Researcher: The target is the PglD N-terminal domain-containing protein from Acinetobacter parvus: MHLQAIVAVGNNALRLQWQQTVLGLGIELTSVIHPHSMISPTAQIGLGVSVMAGCIISRKTVINDGVILNIGALLDHDVVIEQFAHLSVGVKVAGGQTIAAHSFLEVGTCILH

The starting antibody Fv, with heavy (HC) and light (LC) chains each numbered sequentially, is: VH: QVQLVQSGAEVKKPGSSVKVSCKASGYTSTNSVIHWVRQAPGQGLEWIGWIYNLNGQTEYNEKFKGKATITADESTNTAYMELSSLRSEDTAVYYCARNDLGGGIAYWGQGTLVTVSS VL: DIQMTQSPSTLSASVGDRVTITCRSSQSVINFFRINLLEWYQQKPGKAPKLLIYKASTLQSGVPARFSGSGSGTEFTLTISSLQPDDFATYYCFQLYWLPFTFGQGTKVEVK

Modeller: All structures and binding effects here are computed predictions, not laboratory measurements.

Researcher: HC Tyr52, in CDR-H2, hydrogen-bonds to the backbone of target Ala100 and rests against Ala100 and Ser103. Suppose Tyr52Leu were introduced. What would happen to binding?

Modeller: It would probably weaken sharply, and no reliable pose emerges. Leucine has neither the flat ring nor the hydroxyl, so it likely cannot replace that combination of packing and hydrogen bonding.

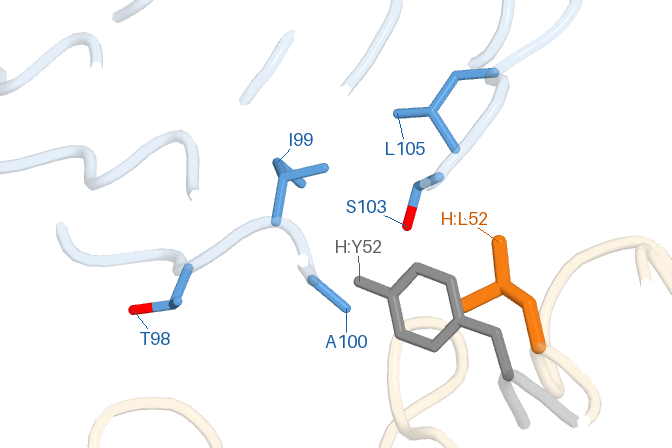
HC Tyr52Leu near target Ala100 and Ser103, with the old side chain gray, the new one orange and target residues blue. Throughout, dashed lines are the polar contacts of just the one model drawn; some don't hold up in repeat predictions, and the text doesn't count them.

Researcher: LC Leu99, in CDR-L3, touches target Leu16 and His102. Predict the consequence of Leu99Met for engagement.

Modeller: Probably no real change, so the reference stays. Methionine keeps His102 but loses Leu16, suggesting that this Leu16 contact matters little.

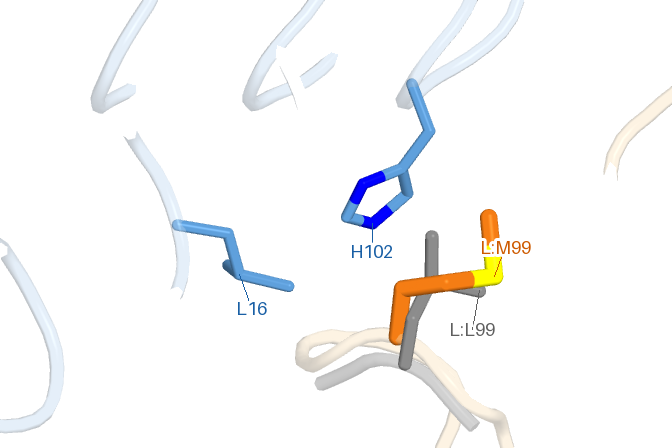
LC Leu99Met with target Leu16 and His102.

Researcher: HC Asn55 hydrogen-bonds to the backbone of target Phe104. Is Asn55Tyr likely to gain or lose affinity?

Modeller: Likely to lose it. Tyrosine gives up that bond and only grazes target Thr109, and the pose shifts. A short amide seems to suit this stretch of backbone better than a bulky ring.

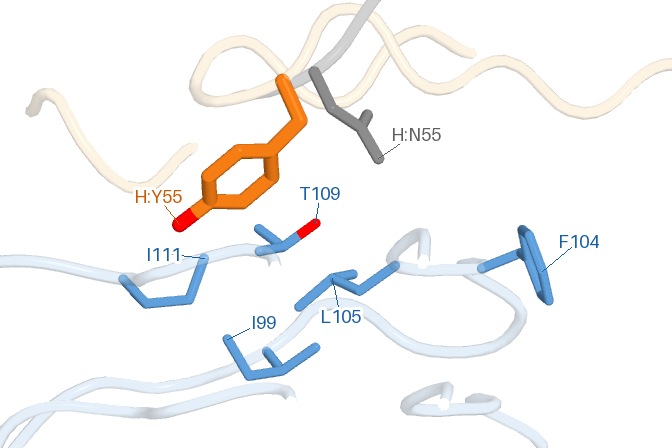
HC Asn55Tyr with target Phe104, Thr109 and Ile111.

Researcher: LC Trp98 lies against Leu16, Gln20 and Leu23 on a target helix. What would Trp98Met do?

Modeller: Binding would probably weaken. Methionine reaches Leu16 and Gln20 but not Leu23. LC Tyr97 also loses its bond to target Asp65, while LC Gln27 and Leu99 lose packing on the helix. The broad indole may both cover the helix and steady its neighbours.

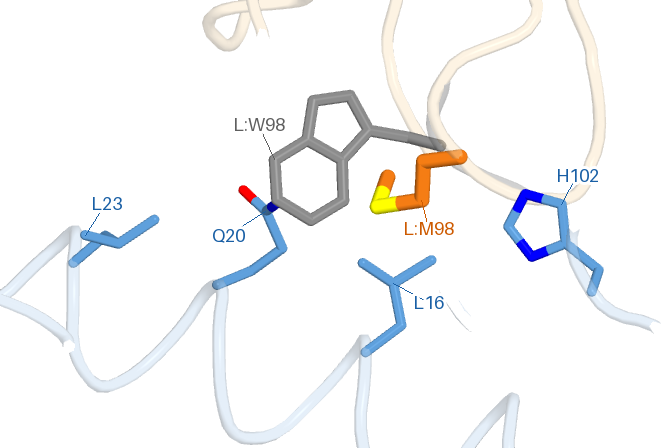
LC Trp98Met with target Leu16, Gln20 and Leu23.

Researcher: HC Leu54 touches target Ile111. HC Gln57 bonds to the backbone of target His102 and Phe104 and packs against Ser103 and Phe104. What do you predict for Leu54Tyr with Gln57Leu?

Modeller: Probably much weaker engagement, with no dependable pose. Leucine's side chain cannot make glutamine's hydrogen bonds, and tyrosine may crowd Ile111, but this candidate cannot separate the two effects.

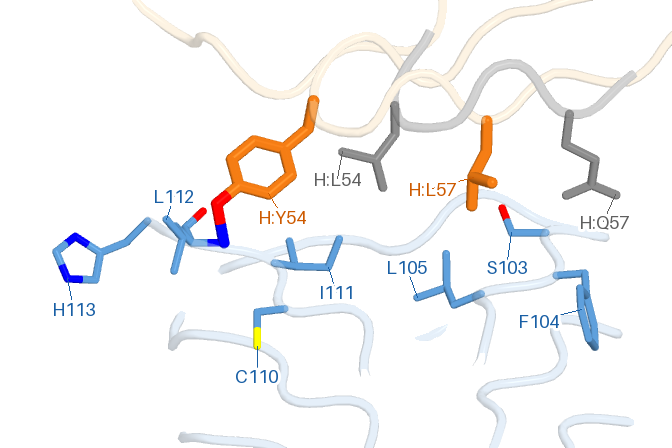
HC Leu54Tyr and Gln57Leu with target Ser103, Phe104 and Ile111.

Researcher: HC Val33 just brushes target Ala100, while LC Phe33 covers target Gln44, Ile45, Gly46, Val62 and Asn64. Assess the affinity of HC Val33Ala with LC Phe33Gln.

Modeller: It probably holds, and the reference stays. Ala33 makes no lasting contact, and Gln33 hydrogen-bonds to Gln44. LC Phe32 takes over Gln44, Ile45 and Val62, which may compensate for the missing ring. It leaves target Leu47, though, and LC Gln27 stops packing on target Gln20.

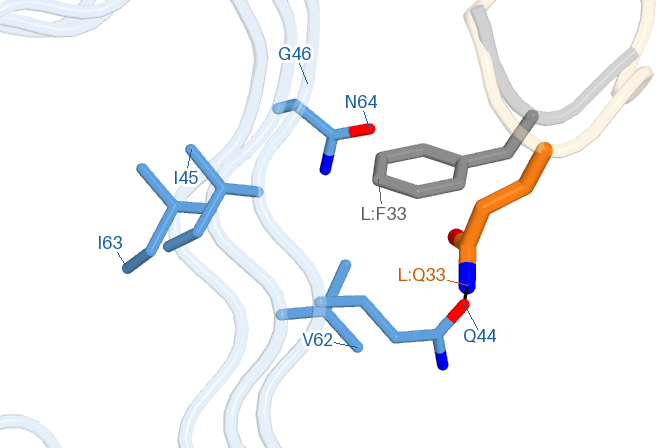
LC Phe33Gln with target Gln44, Ile45, Gly46, Val62 and Asn64.

Researcher: Back to LC Leu99, beside target Leu16 and His102. Suppose it became threonine, Leu99Thr?

Modeller: Probably little change at all. Like methionine, threonine retains only His102, so a large hydrophobic side chain appears unnecessary here. The reference is unchanged.

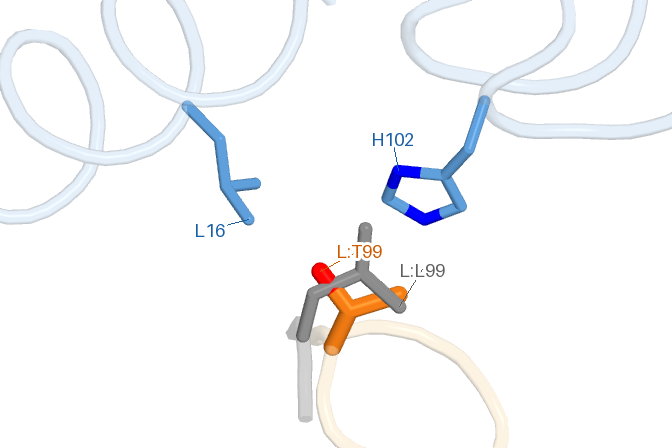
LC Leu99Thr with target Leu16 and His102.

Researcher: LC Tyr97 hydrogen-bonds to target Asp65, packs against Gln83 and Phe84, and bonds to His102 through its own backbone. Predict engagement for Tyr97Thr together with LC Leu99His, next to target Leu16 and His102.

Modeller: Probably far weaker, and the pose becomes uncertain. Threonine is presumably too short to span tyrosine's partners. The earlier tolerance at position 99 points toward Tyr97Thr, but histidine could contribute too.

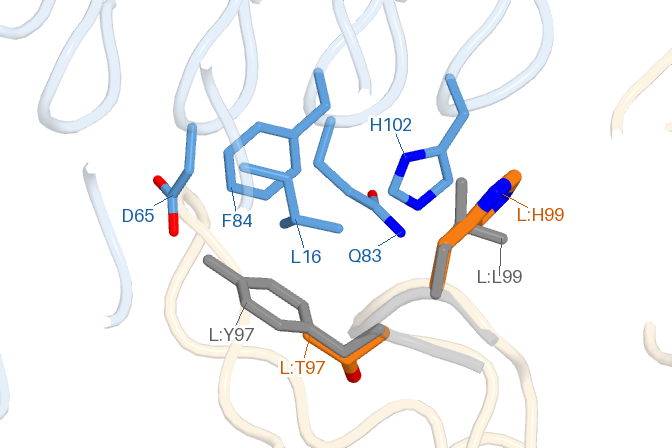
LC Tyr97Thr and Leu99His, laid onto the reference pose, with target Leu16, Asp65, Gln83, Phe84 and His102.

Researcher: LC Leu37, in CDR-L1, only skims target Gln83. Would Leu37Tyr gain or lose affinity?

Modeller: It is likely to gain, and this becomes the reference. Tyrosine packs against target Glu82 and hydrogen-bonds to it, plausibly because its longer, hydroxyl-tipped side chain bridges a gap. LC Tyr97 adds a backbone bond to Gln83, and LC Trp98 reaches target Phe84, although LC Gln27 and Leu99 lose packing on the helix.

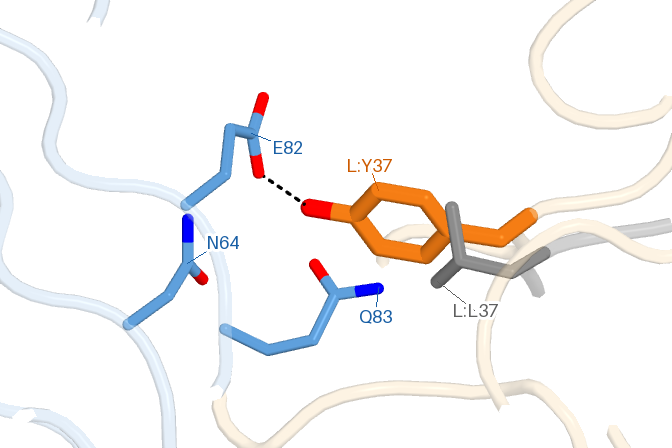
LC Leu37Tyr with target Asn64, Glu82 and Gln83.

Researcher: LC Phe101, in CDR-L3, sits against target His102. What would happen with Phe101Tyr added?

Modeller: Binding would likely improve, so this change is kept too. The ring still meets His102 and no new hydrogen bond appears, so the contacts leave the gain unexplained.

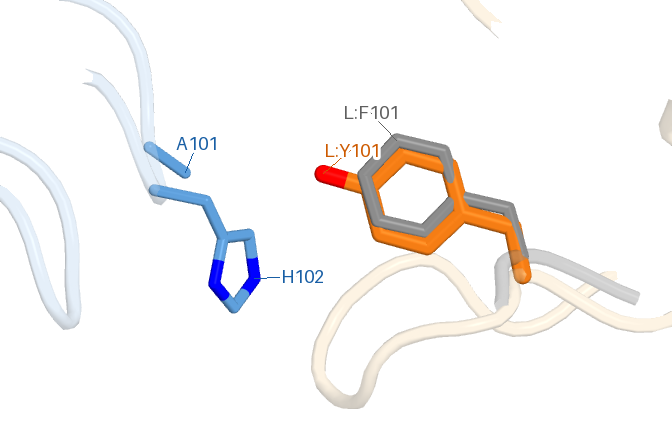
LC Phe101Tyr with target Ala101 and His102.

Researcher: HC Ile34 has no stable target contact, and LC Phe33 now covers target Gln44, Ile45, Gly46 and Val62. Predict the consequence of HC Ile34Asp with LC Phe33Asn.

Modeller: Probably stronger engagement, and both enter the reference. Asn33 hydrogen-bonds to Gln44, and LC Phe32 spreads onto Gln44, Ile45 and Val62. Asp34 makes no consistent contact. The candidate with Phe33Gln rearranged similarly without a gain, so the cause is unclear and neither change can take sole credit.

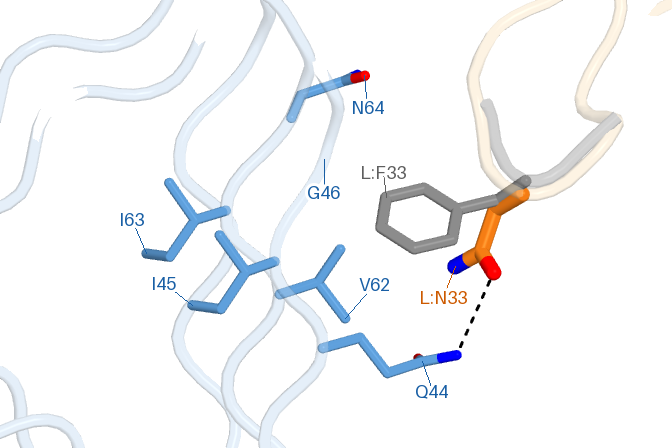
LC Phe33Asn with target Gln44, Ile45, Gly46 and Val62.

Researcher: HC Gln57 still bonds to the backbone of target His102 and Phe104, and touches Ser103. Assess Gln57Asp.

Modeller: Likely to lose affinity. Aspartate keeps only the Phe104 bond, perhaps because it is shorter and cannot donate a hydrogen bond. HC Trp50 picks up Ser103, but LC Asn31 loses packing on target Asn64, and LC Tyr37 loses a bond to it.

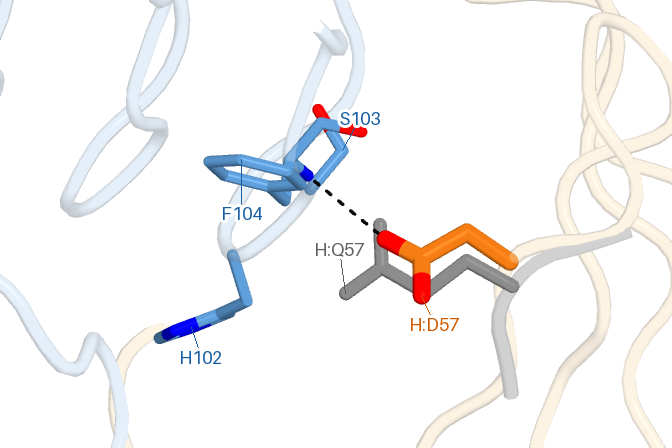
HC Gln57Asp with target His102, Ser103 and Phe104.

Researcher: LC Phe32 now spans target Gln44 through Leu47, Val62, Asn64 and Asp65, with a backbone bond to Asp65. Suppose LC Phe32Asn were combined with HC Gln57Leu, at the glutamine bonding to target His102 and Phe104?

Modeller: Binding would probably weaken greatly. Asn32 keeps the backbone bond but packs only against Gly46 and Leu47. Leu57 touches Ser103 and Phe104 without hydrogen bonding. LC Asn33 switches its bond from Gln44 to Asn64, and LC Gln27 loses its bond to target Gln20. Both the reduced coverage and the missing bonds plausibly hurt, in unknown shares.

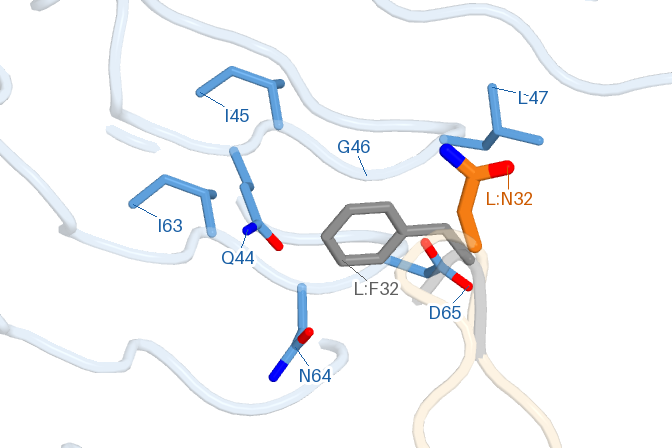
LC Phe32Asn with target Gln44, Ile45, Gly46, Leu47, Asn64 and Asp65.

Researcher: HC Asn53, in CDR-H2, makes no persistent target contact. What do you predict for Asn53His?

Modeller: Probably no change in engagement, and the reference stays. Histidine finds no steady partner either, which likely explains the indifference.

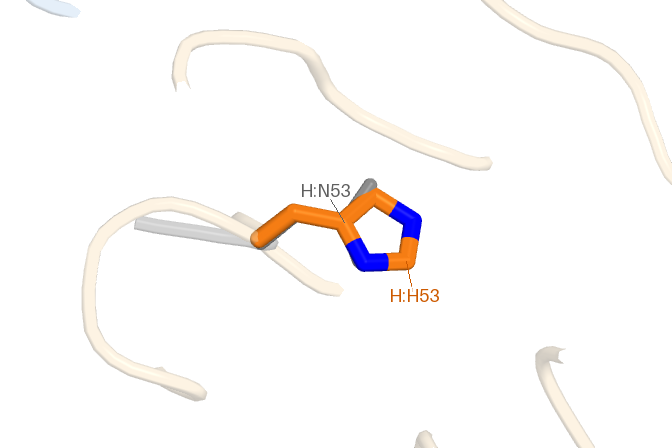
HC Asn53His, with no target residue close enough to be drawn.

Researcher: Which design is best overall?

Modeller: The reference carrying HC Ile34Asp and LC Phe33Asn, Leu37Tyr and Phe101Tyr. It is predicted to bind far better than the start, with a confidently modelled interface: VH: QVQLVQSGAEVKKPGSSVKVSCKASGYTSTNSVDHWVRQAPGQGLEWIGWIYNLNGQTEYNEKFKGKATITADESTNTAYMELSSLRSEDTAVYYCARNDLGGGIAYWGQGTLVTVSS VL: DIQMTQSPSTLSASVGDRVTITCRSSQSVINFNRINYLEWYQQKPGKAPKLLIYKASTLQSGVPARFSGSGSGTEFTLTISSLQPDDFATYYCFQLYWLPYTFGQGTKVEVK

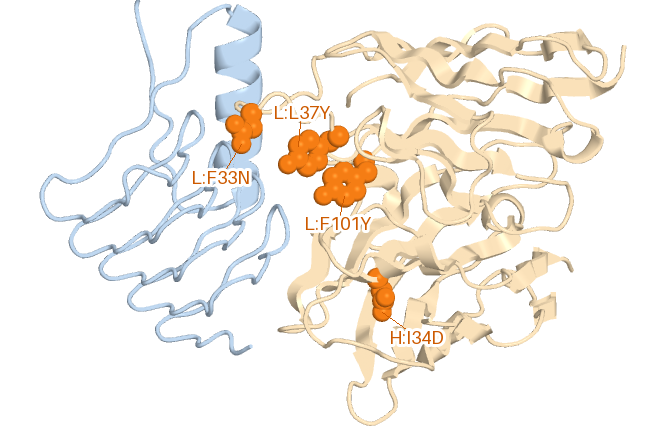
The final complex, with the target pale blue, the binder pale orange and side chains that differ from the start as orange spheres.

Researcher: What does this target want from a binder?

Modeller: The predictions favor hydrogen-bonding side chains along the backbone of target Ala100 to Phe104: tyrosine at HC 52, asparagine at HC 55 and glutamine at HC 57. They favor tryptophan at LC 98 against the helix, tyrosine at LC 37 reaching target Glu82, and tyrosine at LC 101 beside target His102.

On evidence from paired changes, they also favor keeping LC Tyr97 by target Asp65 and Phe84, and LC Phe32 across the loop around target Gly46, with room for a polar amide at LC 33. LC 99 tolerates methionine or threonine, and HC 53 histidine. The changes to avoid are those that shrink the central aromatic side chains or replace the backbone-binding amides with bulky, hydrophobic or acidic ones.